The target was a PIN domain-containing protein from Campylobacterales.

Target sequence: MKTIYLLDTNIISYLADPNSPYRDKIKKKLLSLSEDDIVSVSIITLYELSYGLNTFDGASENKYIFEDGLMFIREYLDIYSLDIAEVDIFGILKSEYKESTGIAKTAIKKKDLDFLILATAINHNAVLVSNDTIFSKIAQTSPNLKYENWTK

Starting nanobody, numbered sequentially along the chain: QVQLQESGGGLEQPGGSLRLSCATSGVPVRDYNVGWYRQAPGKQRELVATFFWIGKTKYADFVEGRFTISRDNAKNTVYLQMNGLRPEDTAVYYCHAIEALGLPGDDPDYWGQGTQVTVSS

Structure prediction before any mutation:
Amino acid sequence: MKTIYLLDTNIISYLADPNSPYRDKIKKKLLSLSEDDIVSVSIITLYELSYGLNTFDGASENKYIFEDGLMFIREYLDIYSLDIAEVDIFGILKSEYKESTGIAKTAIKKKDLDFLILATAINHNAVLVSNDTIFSKIAQTSPNLKYENWTK
Amino acid sequence: QVQLQESGGGLEQPGGSLRLSCATSGVPVRDYNVGWYRQAPGKQRELVATFFWIGKTKYADFVEGRFTISRDNAKNTVYLQMNGLRPEDTAVYYCHAIEALGLPGDDPDYWGQGTQVTVSS
Repeated sequence: MKTIYLLDTNIISYLADPNSPYRDKIKKKLLSLSEDDIVSVSIITLYELSYGLNTFDGASENKYIFEDGLMFIREYLDIYSLDIAEVDIFGILKSEYKESTGIAKTAIKKKDLDFLILATAINHNAVLVSNDTIFSKIAQTSPNLKYENWTK
Repeated sequence: QVQLQESGGGLEQPGGSLRLSCATSGVPVRDYNVGWYRQAPGKQRELVATFFWIGKTKYADFVEGRFTISRDNAKNTVYLQMNGLRPEDTAVYYCHAIEALGLPGDDPDYWGQGTQVTVSS
């Protein structure tokens, strides 16, 4: 059976950083996948990495992480653009998260990129791969979210 | 140690077909991105096609749908089916491998000895 994996930005960054303690575990998981599986990212991840590459606050050592992350995506991964089918998924999940956590209106706005990535994962019936705890929390209450943490 | 052995080259007429084989030994072929480069006399070596470890394929623009790369994990072999051959396809074809998840310049790559493809004009 073919499985679609959608990696978040942190997973790409760990994979691109030779000093990351998570790099080898993520590589091992990628190498264990079926040859029929698809490994993907959201277009949002490319935006985040491109911003990181072009900012002055990066050390020279950290700049190569963004460069290698973008190159890895272009070499190996499928890239999913945002889709109109994801609009209602986004609205429902963000509303449910606000209600269940009581998070302030201004604080939940900072999570918009996470909800965009999440909506893309659900629309493609993909496994969202991340170590961000927001997704493990959402997976407890949303049966449509498939979630794995490859840093454990 | 990764070892690559090409075969299947030869002389063909325009419009003809050849199938190149790259037998991989020392490692499972599925753990590598394995592909083909070619070099014509007086020209630089150029990518033809790659079969990535996860089954994704990539082709140079000049292939124009004429070539198909494939992998047989049981035979530890990657193939390049070449159809619609043209005189400009005349070159030595080299098998190339880089470990899965490897990036050019960061990780070691491996080359075969090459197999000659000649398409008469």

All structures and binding outcomes below were predicted computationally, and none was measured.

## Trial 1: W53Y+K56I

In the binder's CDR2, Trp53 lay against target Leu31 and Tyr76, while Lys56 formed a salt bridge with target Asp78 and a hydrogen bond to the Leu77 backbone. W53Y+K56I was predicted to destabilize the complex relative to the starting design, which remained the running best. No reliable binding mode emerged. Either the smaller ring or the lost charge could have been responsible.

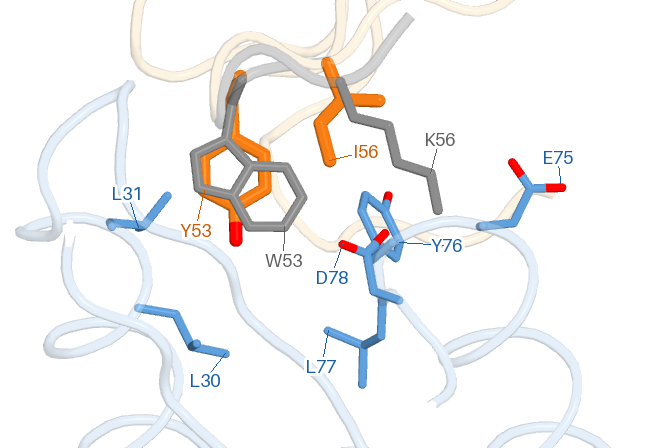
W53Y+K56I near target Leu31, Tyr76, Leu77 and Asp78, with old side chains gray, new ones orange and target residues blue. Each close-up shows one of several predicted models, with close polar atoms joined by dashes; the discussion ignores those that don't recur across predictions.

## Trial 2: V29L

V29L enlarged a CDR1 residue that had no consistent contact with the target. The variant was inferior by the score and was discarded. It could not be placed on the target with confidence, a result the contacts did not explain.

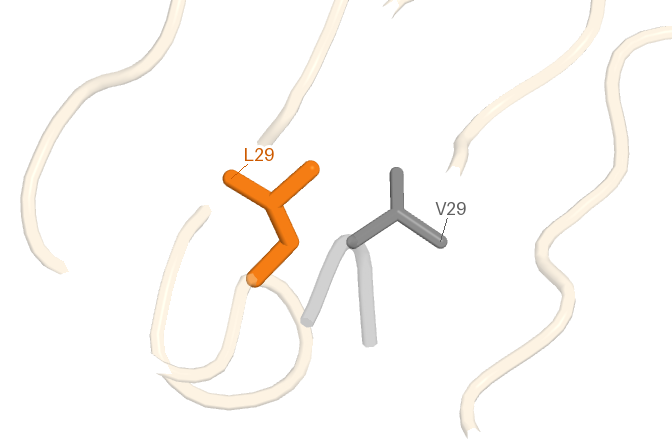
V29L, with no target residue close enough to be drawn.

## Trial 3: I54N+K56Y+G102K

Binder Ile54 rested on target Leu33 and Val39, Lys56 engaged target Leu77 and Asp78, and the backbone of Gly102, in CDR3, hydrogen-bonded to target Tyr76. Together, the three mutations were predicted to diminish binding. The docking became uncertain, and no single mutation could be blamed.

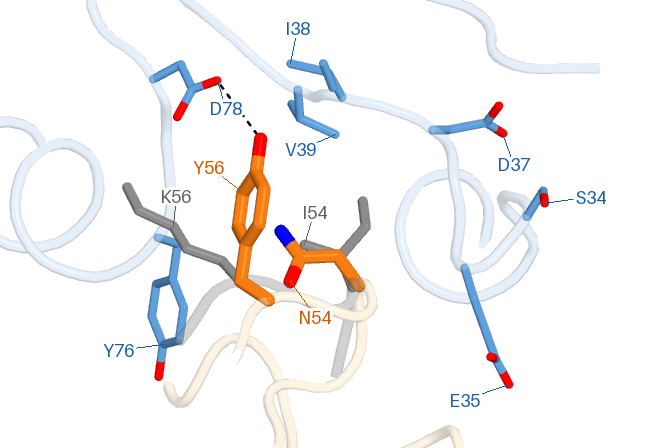
I54N+K56Y near target Glu35, Val39, Tyr76 and Asp78.

## Trial 4: G102T

G102T added a branched side chain where the binder's backbone bonded to target Tyr76. By the score, it was inferior to the starting design. The model gave no dependable arrangement of the partners; in this sequence context, the loop may have benefited from glycine's flexibility.

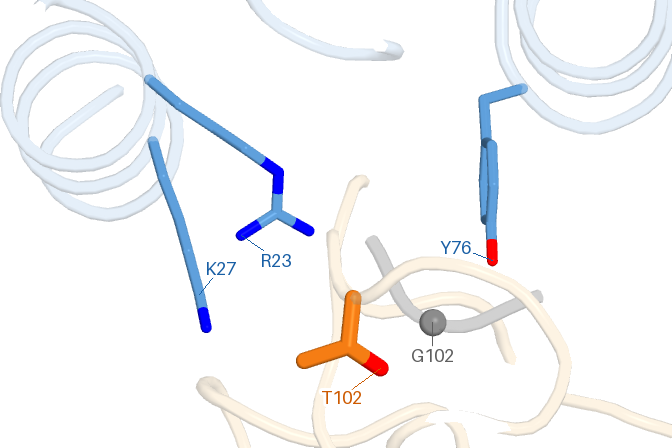
G102T near target Arg23, Lys27 and Tyr76.

## Trial 5: G102F

The same glycine, backbone partner of target Tyr76, was exchanged for phenylalanine. G102F was predicted to destabilize the complex, again leaving the binding mode unresolved. The starting design thus seemed to tolerate side chains poorly here, and it remained the running best.

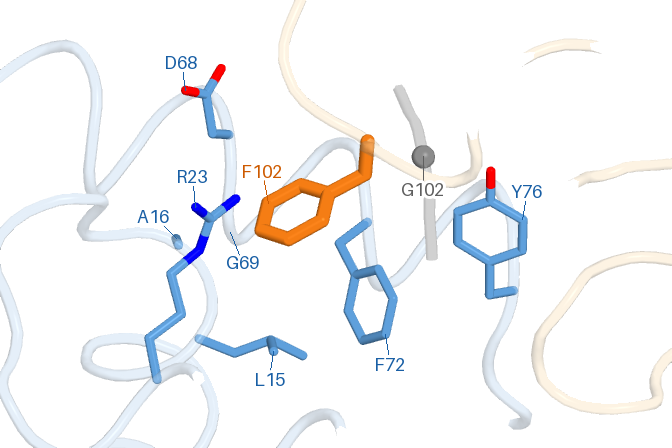
G102F near target Arg23, Asp68, Phe72 and Tyr76.

## Trial 6: F52M+G55R+G105K

In CDR2, Phe52 packed against target Tyr76 and Gly55 grazed target Glu35; Gly105, in CDR3, had no lasting contact. The combination was predicted to boost binding and became the running best.

Met52 still met Tyr76, while Arg55 and Lys105 formed salt bridges with target Asp36 and Asp68, respectively. Binder Leu101 gained packing and a backbone hydrogen bond with Tyr76, although Ile54 slipped off target Leu33. Pairing positive charges with two acidic sites plausibly helped, but the individual contributions were not separated.

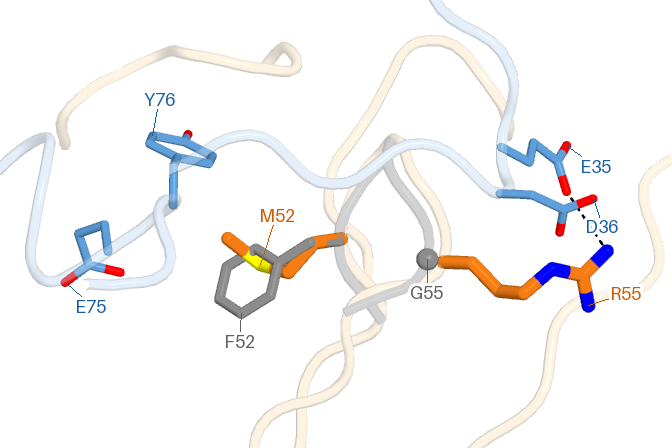
F52M+G55R near target Glu35, Asp36, Glu75 and Tyr76.

## Trial 7: I54Q

Binder Ile54 now only brushed target Ser34, Glu35, Asp37 and Val39. I54Q was predicted to stabilize the complex greatly and was carried forward.

Gln54 hydrogen-bonded to the backbones of Ser34 and Asp37 and lay against Glu35. Binder Trp53 also reached Val39, while Lys56 lost its bond to the target Leu77 backbone. An amide on a long side chain probably suited this loop because it could satisfy exposed backbone groups, which isoleucine's side chain could not.

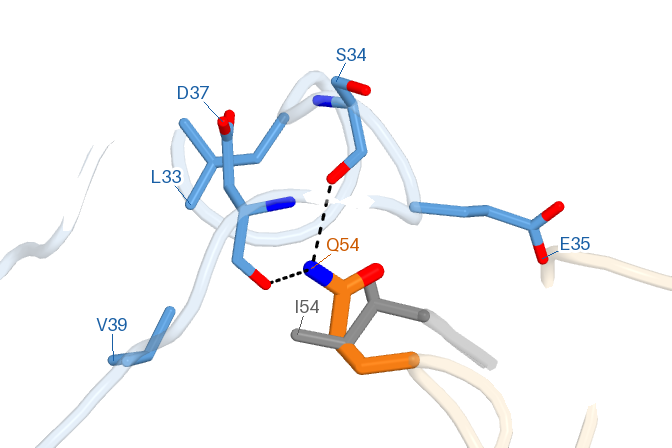
I54Q near target Ser34, Glu35, Asp37 and Val39.

## Trial 8: K56R+G102T

Binder Lys56 lay across target Tyr76 and Leu77 and paired with Asp78, while Gly102 retained its backbone bond to Tyr76. The double mutant was superior by the score and became the running best.

Arg56 preserved lysine's contacts and added a hydrogen bond to the target Glu75 backbone, and Thr102 maintained the Tyr76 bond. Binder Arg30 and Lys105 gained contacts with target Leu31 and Tyr64, respectively. Arginine's broader hydrogen-bonding group may have helped. G102T alone had been unfavorable in the starting design, so either its effect depended on context or K56R outweighed it.

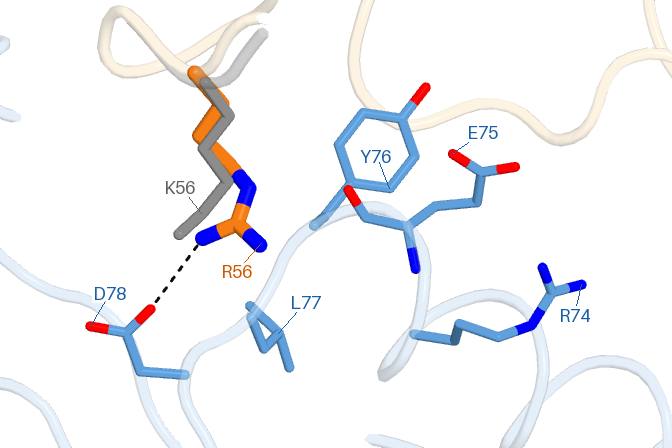
K56R near target Glu75, Tyr76, Leu77 and Asp78.

## Trial 9: M52R+R55H+K105L

Binder Met52 contacted target Tyr76, Arg55 formed salt bridges with target Glu35 and Asp36, and Lys105 paired with target Asp68 while touching Tyr64. These mutations were predicted to diminish binding sharply and were dropped.

Arg52 left Tyr76 for a salt bridge with target Glu75, His55 kept only packing against Glu35, and Leu105 made no stable contact. Binder Trp53 also lost a hydrogen bond to the target Leu30 backbone. One new salt bridge apparently could not offset the combined losses.

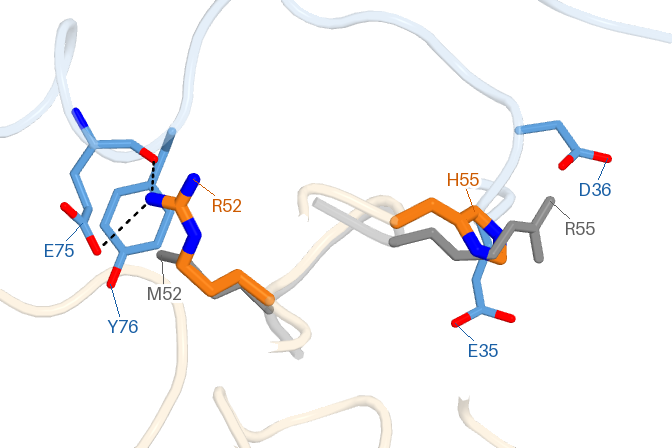
M52R+R55H near target Glu35, Asp36, Glu75 and Tyr76.

## Trial 10: R56E+D106T

Binder Arg56 engaged the target from Glu75 to Asp78, whereas Asp106, in CDR3, sat near the similarly charged target Asp68. By the score, R56E+D106T was far inferior to the running best.

Neither new residue held a contact, and binder Trp53 lost its bond to target Leu30, although Glu99 and Asp107 picked up target Lys27. Reversing the charge opposite Asp78 probably cost more than any relief of repulsion at Asp68, but the two effects were not isolated.

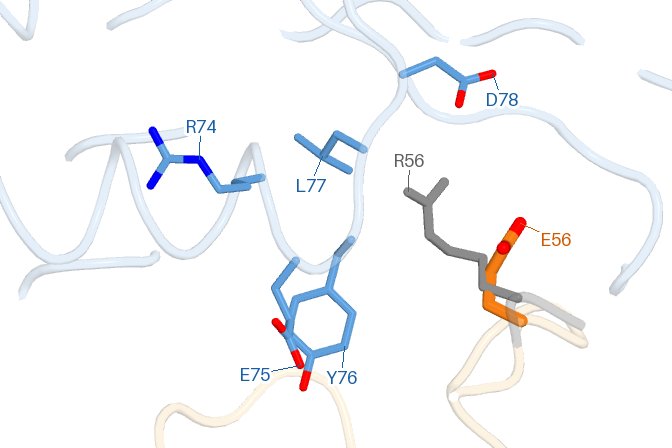
R56E near target Glu75, Tyr76, Leu77 and Asp78.

## Trial 11: R56P

Proline replaced binder Arg56, which bonded to the target Glu75 backbone, packed against Tyr76 and Leu77, and paired with Asp78. Marked destabilization of the complex was predicted, and the arginine was retained.

Pro56 had no persistent contact. Its neighbors rearranged, with Trp53 and Gln54 losing hydrogen bonds to target Leu30 and Asp37, respectively, despite a few gains elsewhere. The site appeared to need a long cationic side chain, and proline may also have distorted CDR2.

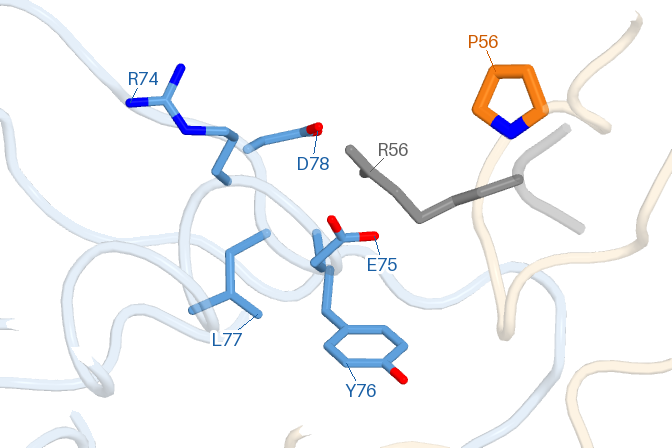
R56P near target Glu75, Tyr76, Leu77 and Asp78.

## Trial 12: T102Y

Binder Thr102 contacted target Tyr76 through its backbone. T102Y was predicted to diminish binding and was not kept. The backbone bond survived, but binder Leu103 lost its packing with target Asp68 and Met71, and Lys105 left target Tyr64. The bulky ring may have displaced the adjoining part of CDR3.

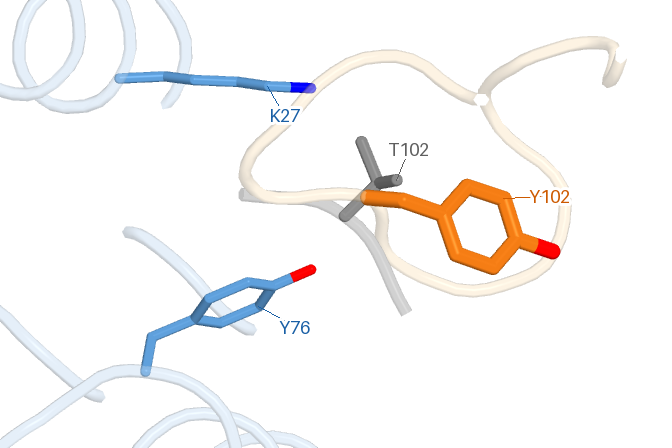
T102Y near target Lys27 and Tyr76.

## Trial 13: N33Y

Asn33, in the binder's CDR1, hydrogen-bonded to target Tyr76. Its replacement with tyrosine was far inferior by the score and was rejected. No credible complex was modelled, perhaps because a large ring could not fit where the small amide had met Tyr76.

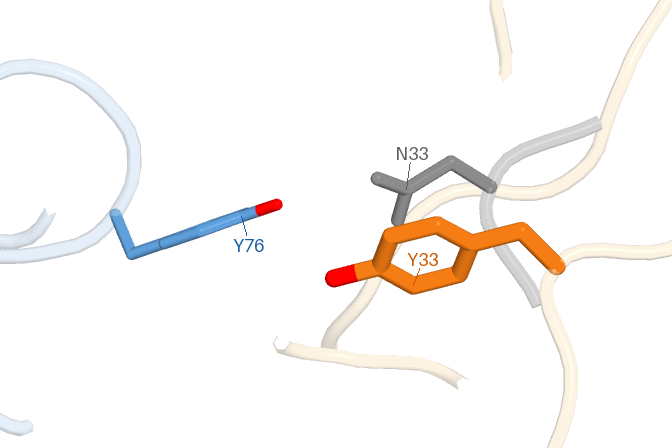
N33Y beside target Tyr76.

## Trial 14: R55Y

Binder Arg55 lay against target Glu35 and formed salt bridges with it and Asp36. R55Y was predicted to destabilize the complex, leaving the running best unchanged.

Tyr55 packed against and hydrogen-bonded to Glu35, but both salt bridges disappeared, as did the bonds from binder Trp53 and Gln54 to target Leu30 and Asp37. A neutral hydroxyl was probably a poor substitute for a positive charge beside two carboxylates.

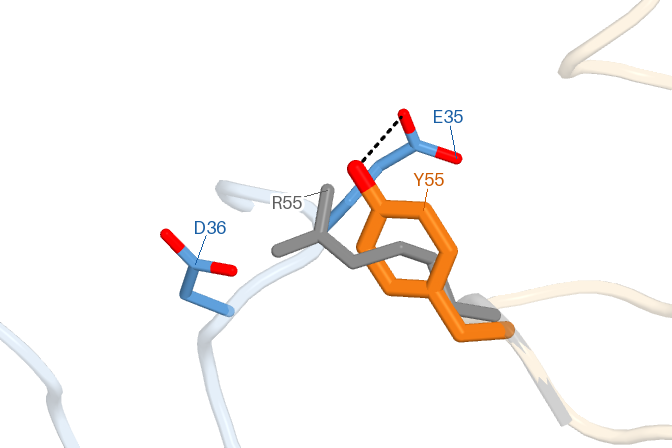
R55Y near target Glu35 and Asp36.

## Trial 15: D107G

Asp107, in the binder's CDR3, made only glancing contact with target Lys27. D107G was predicted to boost binding and was adopted.

Gly107 itself had no regular contact. However, binder Met52 and Pro104 gained packing with target Glu75, and Lys105 moved from target Tyr64 to Met71, while Arg30 and Arg56 lost bonds to target Leu31 and Glu75, respectively. The benefit was probably indirect, arising from a more flexible loop or less negative charge near an acidic surface.

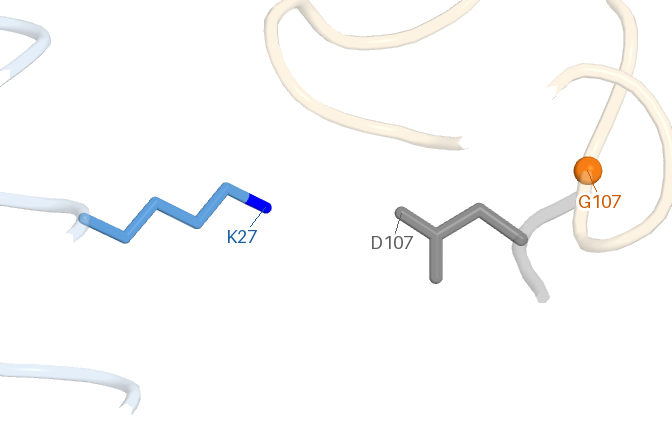
D107G near target Lys27.

## The final design and the target's preferences

The best design overall carried F52M+I54Q+G55R+K56R+G102T+G105K+D107G. It was far superior to the starting nanobody by the score, and its interface was predicted with confidence.

Final sequence: QVQLQESGGGLEQPGGSLRLSCATSGVPVRDYNVGWYRQAPGKQRELVATFMWQRRTKYADFVEGRFTISRDNAKNTVYLQMNGLRPEDTAVYYCHAIEALTLPKDGPDYWGQGTQVTVSS

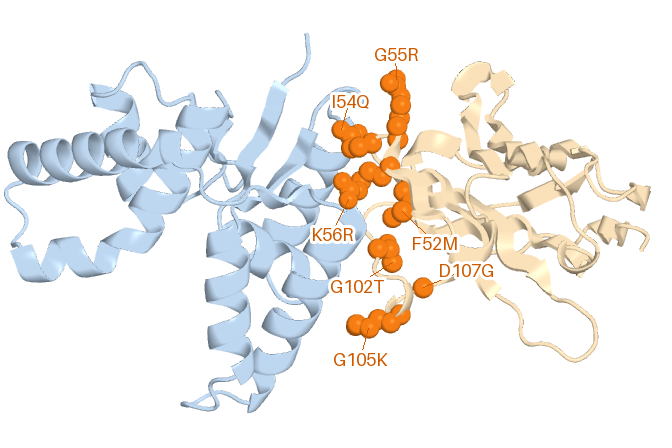
The final complex, with the target pale blue, the binder pale orange and side chains that differ from the start as orange spheres.

The predictions favored a nonpolar center flanked by positive charges. Target Tyr76 was the hub, met by binder Asn33, Met52, Trp53, Arg56, Leu101 and the Thr102 backbone. Binder Trp53, Leu101 and Leu103 together covered target Leu30, Leu31, Val39, Met71 and Phe72, suggesting a need for hydrophobic side chains, although none was varied alone.

Around this center, the models favored binder glutamine at 54 for the backbone of the target's Ser34–Asp37 loop, arginine at 55 for Glu35 and Asp36, and arginine or lysine at 56 for Asp78. Lysine at 105 complemented target Asp68, though it was tested only alongside other mutations, and glycine was preferred to aspartate at 107. Unmutated binder residues completed the rim, with Arg30, Arg71 and Asn73 at target Glu35, and Lys58 at Glu75.

The predictions argued against aromatic rings at binder positions 33 and 102, leucine at 29, and removing the positive charge at 55 or 56.